# Substitutions in a minibinder against a DUF2442 domain protein

The target was the DUF2442 domain-containing protein from Acidithiobacillus caldus.

Target sequence: MSLHIVQLEVVPTNDDQRLLRLVFSNGESGVVNLADELDGPVFGPLFQRGRFSEATLHPLFRTVTWPNGADLAPEFLLDLLRRQRGHAA

Starting binder sequence: PPKFLIRVPLPRPGGSLAEAALPGPPPPKGHVILKAESDEEAMRVLREILSFQYSREELERMSADELIEAAEELVRRGKIYVQVVKLQ

Folding the sequences together gives this model.
């Protein structure tokens, strides 16, 4: 079975972090900070708190997606989760 | 309402869908989900993506279903990254 997202929650913040709580199909779970990943013409606008909070689990692709068509790969998100846990401070 | 969803790695500015769909290291971070509201829109996108493998003449003879089947075969062979979902 391919890796996919099974659960998504936008975690509210008062600062410049952009947090998603994710559960992956392999059983791993945790919170990723996407603030440094929201750049460029497609992802940059999503840094706005109101836009970021529109993240949903795509019912067909099982990915994190936004209304503008932006999509983050589960493999990227899992790698990000693992890297951020490895740098926990 | 769209008839097809086409999920492809995000093209670079000035780049093409064909280049974006080709495999490269590392795996893509981001994608875009394209919504095609007709067979013709889906066919135009798929012909561009498949142009590295098929001639223009071959692509023009293929139906939407044939283009989707060809794309799915190339995905299975690891030659491109694209996901196509046909909606009602």
């Amino acid at each position: 079975m391919s890796l996919h997202i099974v659960q998504l929650e936008v975690v509210p913040t008062n600062d410049d972090q952009r947090l998603l709580r994710l559960v992956f199909s392999n059983g791993e779970s945790g919170v990723v900070n996407l603030a440094d990943e929201l750049d460029g013409p497609v992802f940059g606008p999503l840094f706005q708190r109101g836009r970021f909070s529109e993240a949903t689990l795509h019912p067909l692709f099982r990915t994190v997606t936004w209304p503008n068509g932006a999509d983050l790969a589960p493999e990227f998100l899992l790698d990000l989760l693992r890297r951020q846990r490895g740098h926990a401070a | 309402p769209p008839k097809f969803l086409i999920r492809v790695p995000l093209p670079r500015p000035g780049g093409s869908l064909a280049e974006a769909a080709l495999p490269g290291p590392p795996p893509p971070k981001g994608h875009v989900i394209l919504k095609a509201e007709s067979d013709e829109e889906a066919m135009r996108v798929l012909r561009e993506i498949l142009s590295f493998q098929y001639s223009r003449e071959e692509l023009e003879r293929m139906s939407a279903d044939e283009l989707i089947e060809a794309a799915e075969e190339l995905v299975r062979r690891g030659k491109i990254y694209v996901q196509v979902v046909k909606l009602q």

All structures described here, and all gains and losses in binding, were computed rather than measured.

## Step 1: Pro26 to Leu and Gly30 to Tyr

With Pro26 to Leu and Gly30 to Tyr engineered into the starting binder, the target was predicted to find it a tighter partner. Gly30, in the binder's second strand, had only grazed target Phe43 and Asp71. The tyrosine lay against target Phe43 and Leu72 and hydrogen-bonded to Glu37, a setting suited to an aromatic ring with a polar tip. Loop position 26 made no lasting target contact as either residue.

Elsewhere, binder Pro13 and Val32 came to rest on target Asp39 and Gly69, respectively, while binder Lys29 lost its salt bridge and hydrogen bond to target Glu37. The substitutions were not tested separately, so neither could be credited alone. Both were carried forward in what became the current lead.

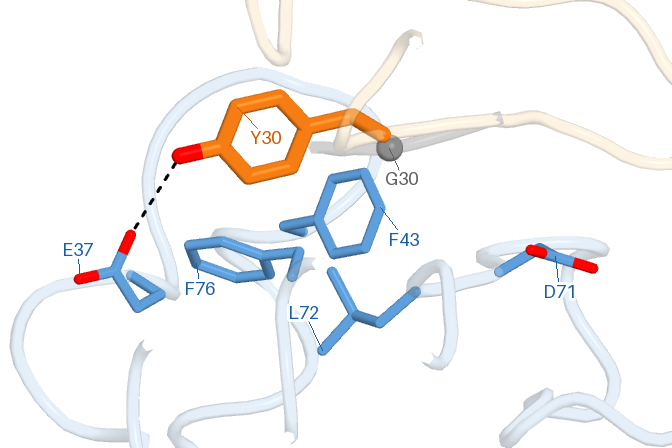
Binder Gly30 to Tyr, with the old residue in gray, the new side chain in orange, and target Glu37, Phe43, Asp71, Leu72 and Phe76 in blue. The close-ups each come from a single predicted structure, whose polar contacts are dashed; the text follows the consensus of the predictions, so the two can differ.

## Step 2: Lys29 to Leu and Ile33 to Trp

When Lys29 to Leu and Ile33 to Trp were introduced, the computed verdict for binding was severe impairment. In the current lead, loop residue Lys29 touched target Phe76 and shared a backbone hydrogen bond with Ala73. Binder Ile33, in the second strand, sat against target His58, Phe61 and Asp71, with its backbone bonded to Gly69. The variant could not be placed reliably on the target and was dropped. Crowding by tryptophan and loss of the lysine's charge were both possible causes.

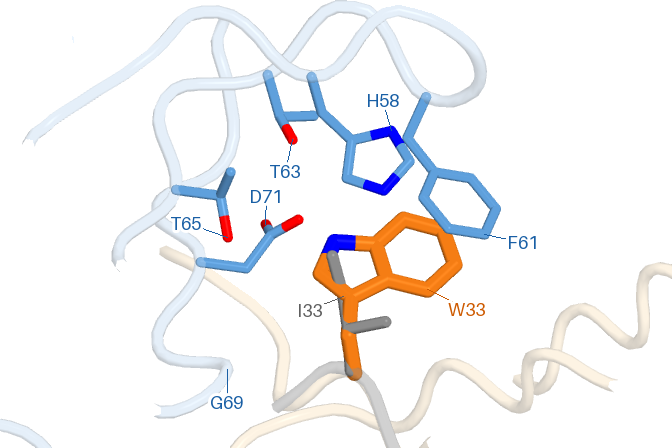
Binder Ile33 to Trp, with the variant overlaid on the earlier design's pose near target His58, Phe61, Gly69 and Asp71.

## Step 3: Tyr81 to Arg

Modeling suggested that, upon substitution of Tyr81 to Arg, the binder gained affinity for the target. Neither side chain at this loop position stayed in contact with the target. Binder Leu10 picked up a contact with target Phe43, also seen in the starting design, and binder Pro13 left target Asp39. These indirect shifts did not clearly explain the gain. Arg81 joined Leu26 and Tyr30 in the current lead.

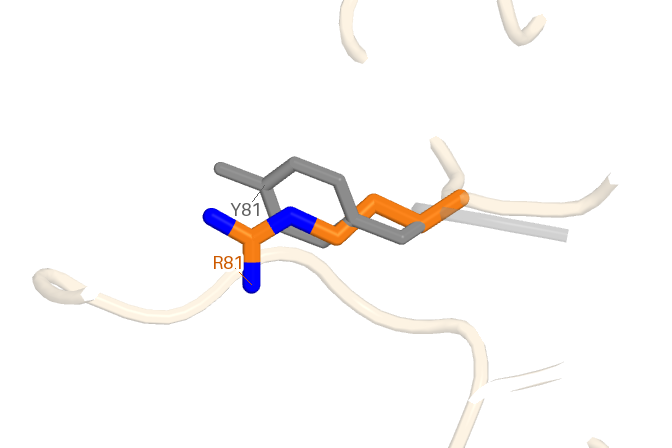
Binder Tyr81 to Arg, with no target residue near enough to be drawn.

## Step 4: His31 to Ala

His31 to Ala was flagged as probably binding far more loosely than the current lead in the model. Like histidine, alanine at this second-strand position touched target Asp71 and paired with its backbone. However, binder Leu10 lost contact with target Val42 and Phe43, and binder Val32 with target Gly69. The histidine side chain may therefore have helped to hold other interface residues in place. His31 was retained.

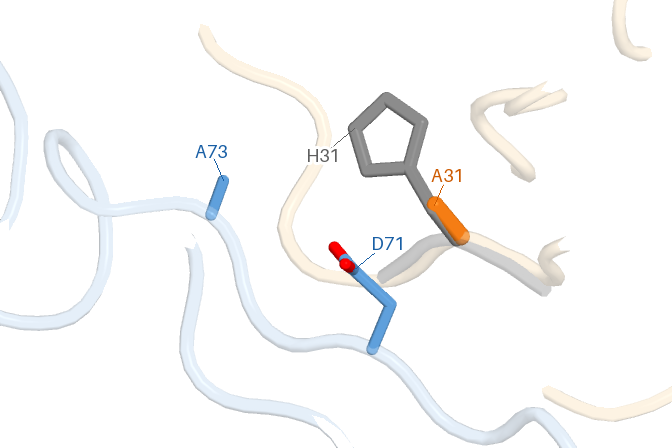
Binder His31 to Ala, beside target Asp71 and Ala73.

## Step 5: Lys29 to Asn and Gln83 to Trp

A binder carrying Lys29 to Asn and Gln83 to Trp was predicted to be a much looser partner for the target. Asn29 preserved the backbone bond to target Ala73 and the contact with Phe76, but carried no charge. In the binder's third strand, Gln83 had rested against target Phe61, which the tryptophan hardly reached despite its size. Either change could have caused the loss, and neither was kept.

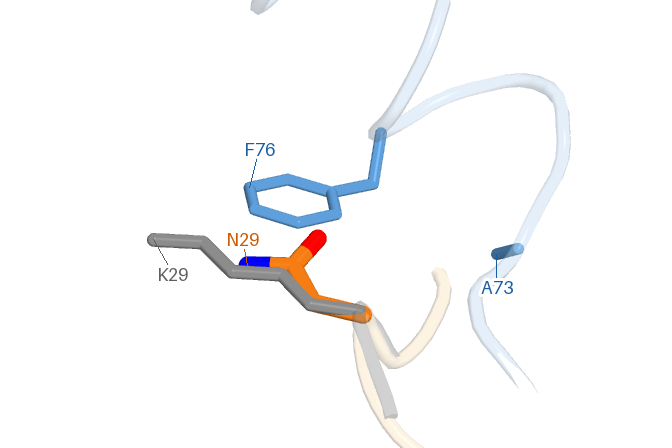
Binder Lys29 to Asn, beside target Ala73 and Phe76.

## Step 6: Arg7 to Asn and His31 to Tyr

For Arg7 to Asn together with His31 to Tyr, the predicted verdict was a large impairment of binding. Arg7, in the binder's first strand, had lain along target Phe61 and Asp71 and formed a salt bridge with the latter. Asparagine still met Phe61 but offered Asp71 only a hydrogen bond. Binder Tyr31 kept the histidine's contacts and added target Ala73, while binder Leu10 lost target Phe43. The missing charge pair was a plausible cause, though this step did not isolate it. The current lead stood.

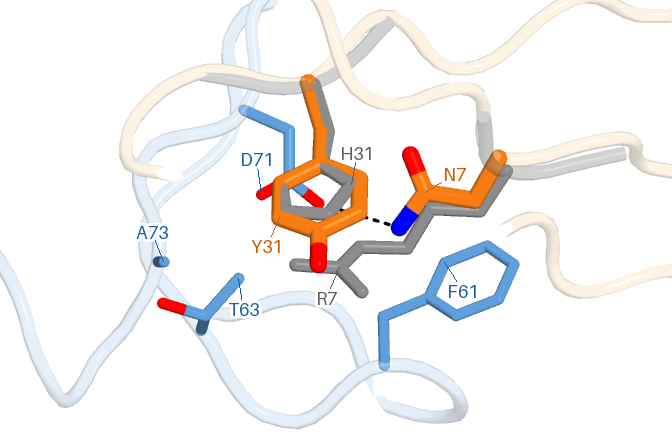
Binder His31 to Tyr and Arg7 to Asn, with target Phe61, Thr63, Asp71 and Ala73.

## Step 7: Lys29 to Phe

Modeling suggested that, with Lys29 to Phe, the binder lost much of its affinity. Phenylalanine maintained the interactions with target Ala73 and Phe76 and also reached Glu75, but binder Leu10 came away from target Val42 and Phe43. Although Lys29 had no steady salt bridge in the current lead, its positive charge may have suited a neighborhood containing target Glu37, Asp39 and Glu75. The substitution was discarded.

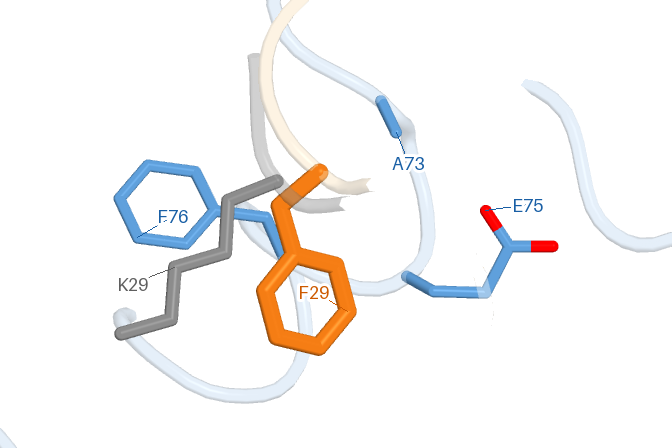
Binder Lys29 to Phe, beside target Ala73, Glu75 and Phe76.

## Step 8: Arg7 to Phe and Leu87 to Tyr

The variant with Arg7 to Phe and Leu87 to Tyr was flagged with an expected affinity far below that of the current lead. No dependable bound arrangement emerged, so its contacts were unknown. Phenylalanine could not have supplied the salt bridge to target Asp71, which may have contributed. Binder Leu87, in the third strand, had only brushed target Leu60, and the effect of replacing it was unresolved. Neither substitution was adopted.

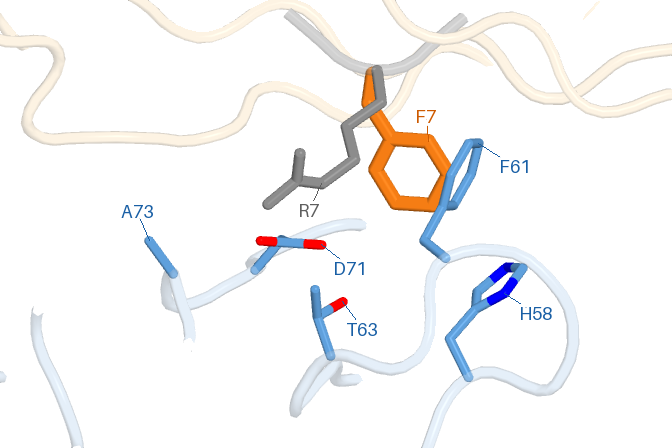
Binder Arg7 to Phe, with the variant overlaid on the earlier design's pose near target His58, Phe61, Thr63, Asp71 and Ala73.

## Step 9: Tyr30 to Trp

With Tyr30 to Trp built into the binder, the target was predicted to find it a far looser partner. Tryptophan still covered target Phe43 and Leu72, but the hydrogen bond to target Glu37 disappeared. This suggested that aromatic bulk was only part of what the site favored, and that the tyrosine hydroxyl was well placed to meet the carboxylate. Tyr30 stayed.

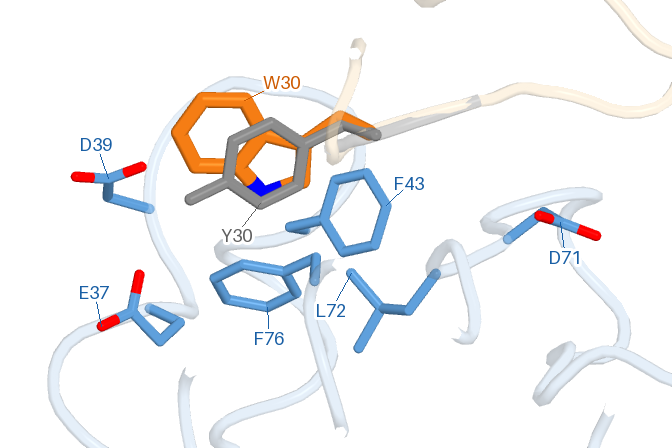
Binder Tyr30 to Trp, among target Glu37, Asp39, Phe43, Leu72 and Phe76.

## Step 10: Lys29 to Leu

When Lys29 to Leu was introduced alone, the computed verdict for binding was severe impairment. Leucine kept the backbone bond to target Ala73 and the contact with Phe76, yet binder Leu10 again lost target Val42 and Phe43. As with phenylalanine, a hydrophobic side chain seemed unable to stand in for the charged one. This substitution was thus damaging even without the tryptophan that accompanied it in step 2, and it was rejected.

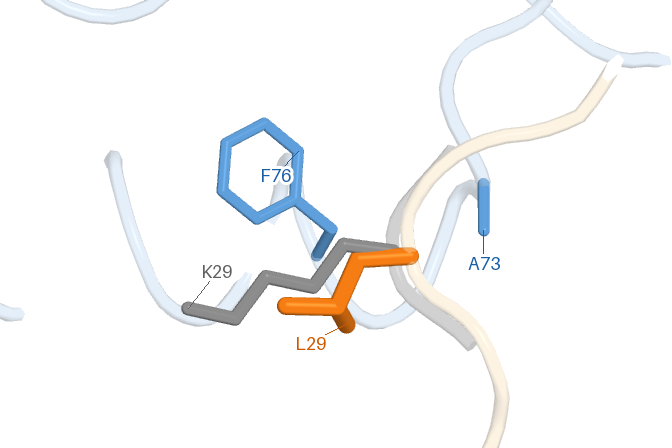
Binder Lys29 to Leu, beside target Ala73 and Phe76.

## Step 11: Leu5 to Ala

Modeling indicated that Leu5 to Ala cost the binder a large part of its affinity. Both side chains at this first-strand position touched target Phe61, and in the variant binder Val85 also reached target Leu60. No lost contact accounted for the result, although a methyl group would presumably bury less of the Phe61 ring than leucine did. Leu5 was retained.

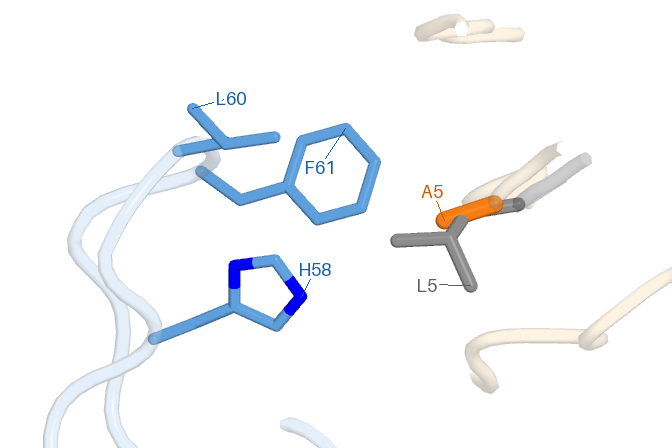
Binder Leu5 to Ala, near target His58, Leu60 and Phe61.

## Step 12: Ile33 to Tyr

The prediction flagged Ile33 to Tyr as probably much weaker in binding than the current lead. The variant had no trustworthy position on the target, so its contacts could not be compared. Isoleucine had fitted against target His58, Phe61 and Asp71, and a large ring there may have prevented the close approach needed for backbone pairing with target Gly69. The current lead was unchanged.

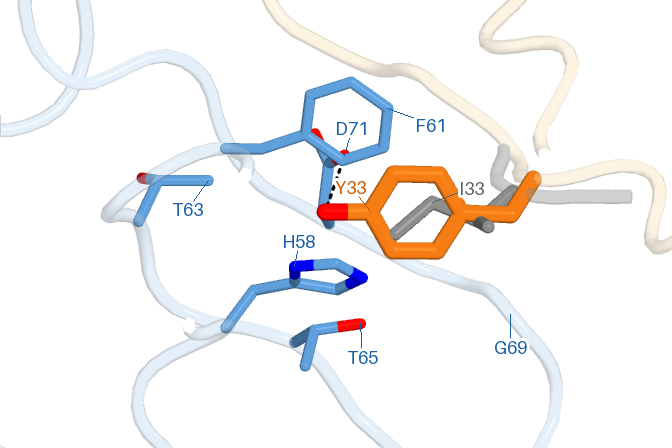
Binder Ile33 to Tyr, with target His58, Phe61, Thr63, Thr65, Gly69 and Asp71.

## Step 13: Arg7 to Met and Lys29 to Ala

Engineering in Arg7 to Met and Lys29 to Ala was predicted to give the target a far looser partner. How this variant would sit on the target was again uncertain. Each substitution removed a positive charge near acidic target residues, including the partner of Asp71, which offered a possible explanation. Their separate effects were unknown, and both were dropped.

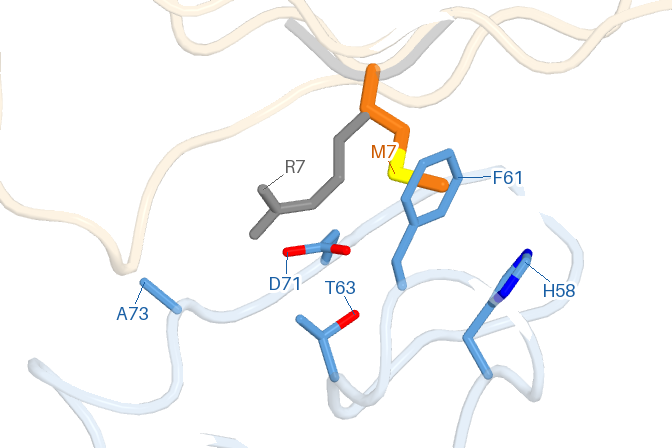
Binder Arg7 to Met, with the variant overlaid on the earlier design's pose near target His58, Phe61, Thr63, Asp71 and Ala73.

## Step 14: Ile33 to Leu

On introduction of Ile33 to Leu, the modeled verdict for binding was impairment, though less than with tyrosine. Leucine kept the contact with target Phe61 and the backbone bond to Gly69, and now leaned on Gly69 as well, but it lost His58 and Asp71. A new hydrogen bond from binder Lys35 to the backbone of target Pro67 evidently did not compensate. Because these side chains are isomers, the site appeared sensitive to branching as well as size. Ile33 was kept.

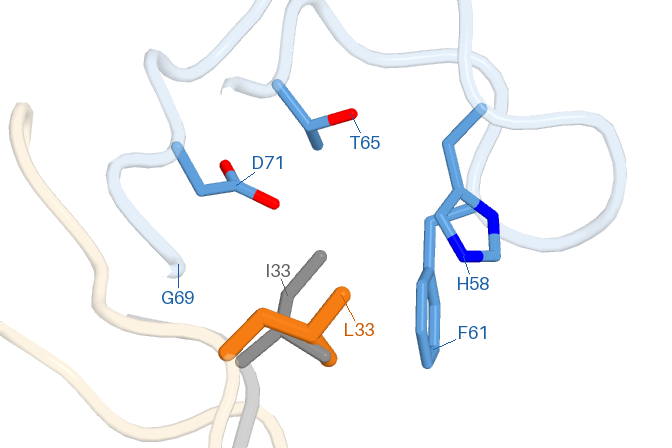
Binder Ile33 to Leu, with target His58, Phe61, Thr65, Gly69 and Asp71.

## Step 15: Arg7 to His

Modeling suggested that, upon substitution of Arg7 to His, affinity for the target fell steeply. Histidine still touched target Phe61 and Asp71, but a hydrogen bond replaced the salt bridge. Binder Leu10 also lost target Val42 and Phe43, while binder Pro13 gained Phe43. This single substitution supported the inference that position 7 needed a long, positively charged side chain, which asparagine, phenylalanine and methionine also failed to provide. Arg7 remained.

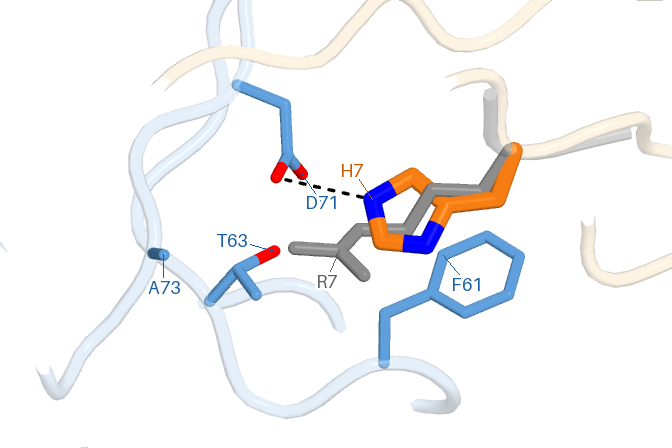
Binder Arg7 to His, near target Phe61, Thr63, Asp71 and Ala73.

## Step 16: Gln83 to Ala

Gln83 to Ala was flagged in the calculations as probably looser than the current lead. Alanine only skimmed target Phe61, and binder Leu10 lost target Phe43. Both the small alanine and the bulky tryptophan of step 5 had weakened the Phe61 contact, suggesting that glutamine had a suitable reach and shape. The substitution was not carried forward.

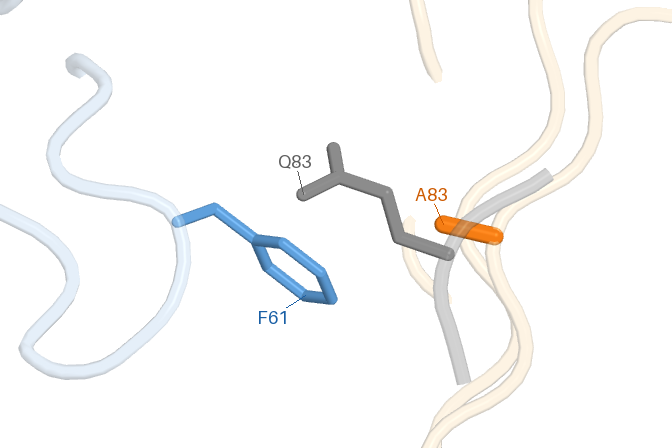
Binder Gln83 to Ala, beside target Phe61.

## Step 17: Leu10 to Trp

With Leu10 to Trp in place, the target was expected to find the binder a much looser partner. Tryptophan at this loop position met target Val42 and Phe43, as leucine had. Binder Lys29 regained its salt bridge with target Glu37, while the hydrogen bond from binder Tyr30 moved from the Glu37 side chain to its backbone. The larger ring may have disturbed the fit of Tyr30, which shared Phe43 with it, but the contacts gave no firm explanation. Leu10 was retained.

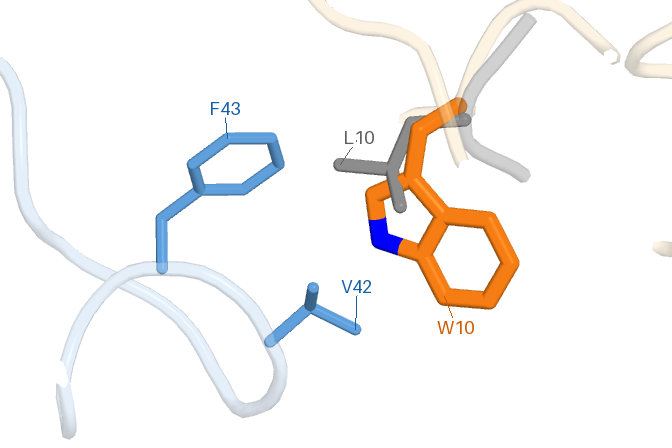
Binder Leu10 to Trp, beside target Val42 and Phe43.

## Step 18: Arg7 to Gly and Lys29 to Trp

When Arg7 to Gly and Lys29 to Trp were introduced, the predicted verdict was heavily impaired binding. No credible complex was obtained. Glycine left no side chain to meet target Phe61 or Asp71, and tryptophan put an uncharged ring in place of the lysine near target Phe76. The loss agreed with earlier results at both positions but could not be divided between them. The variant was set aside.

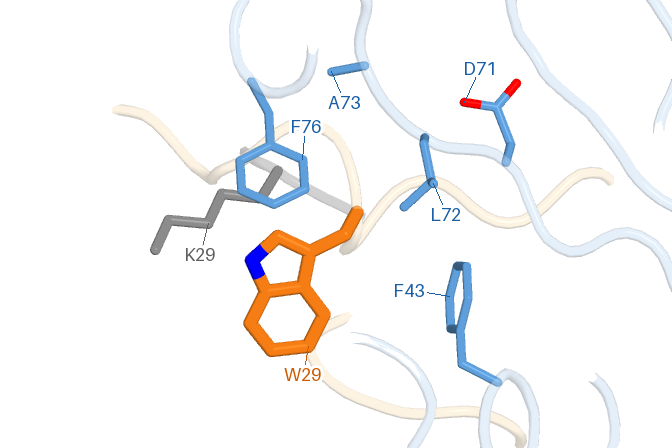
Binder Lys29 to Trp, with the variant overlaid on the earlier design's pose near target Phe43, Asp71, Leu72, Ala73 and Phe76.

## Step 19: Val32 to Ile

Modeling suggested that, with Val32 to Ile, the binder gained affinity for the target. Valine at this second-strand position had touched target Gly69, and isoleucine kept that contact while extending to target Val42. The extra carbon probably improved coverage of the hydrophobic patch also used by binder Leu10, while preserving the beta-branching that suits a strand. Ile32 was taken into the current lead.

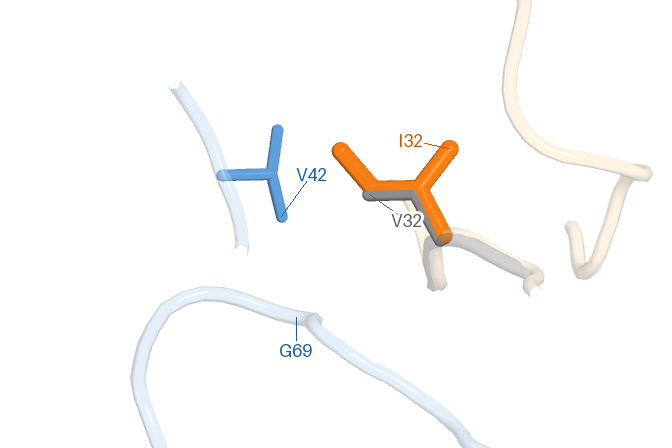
Binder Val32 to Ile, beside target Val42 and Gly69.

## The resulting design and the target's preferences

The best design combined Pro26 to Leu, Gly30 to Tyr, Val32 to Ile and Tyr81 to Arg. It was predicted to bind far better than the starting design, and its interface was modeled with confidence.

Final binder sequence: PPKFLIRVPLPRPGGSLAEAALPGPLPPKYHIILKAESDEEAMRVLREILSFQYSREELERMSADELIEAAEELVRRGKIRVQVVKLQ

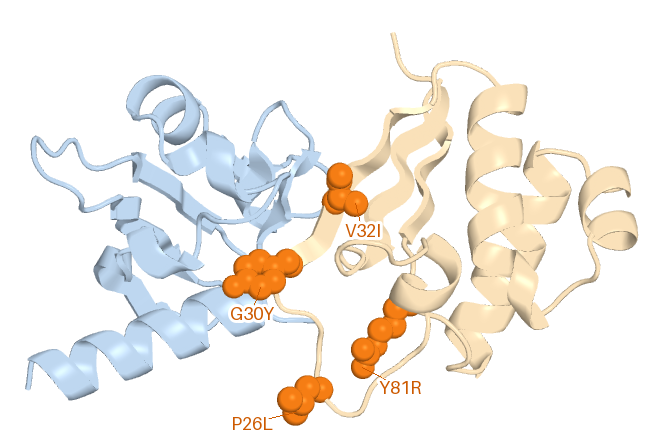
The whole final complex, with the target in pale blue, the binder in pale orange and the side chains that differ from the start as orange spheres.

The predictions favored an interface built on binder residues 29 to 33, with the backbones of Lys29, His31 and Ile33 bonded to target Ala73, Asp71 and Gly69, respectively. Along this stretch they favored a positively charged lysine at 29, tyrosine at 30 to cover target Phe43 and Leu72 while bonding to Glu37, and histidine at 31. Isoleucine was preferred at both 32 and 33.

Around target Phe61, the favored arrangement was hydrophobic Leu5, Ile33 and Val85 of the binder, joined by Gln83 and by Arg7, which also paired its charge with target Asp71. Val85 itself was never varied. Binder Leu10 covered target Val42 and Phe43, and its contacts often lapsed in variants predicted to be weaker.

The predictions argued against removing the charge at binder positions 7 or 29, trimming 5, 31 or 83 to alanine, placing tryptophan at 10 or 30, and enlarging or rebranching the side chain at 33.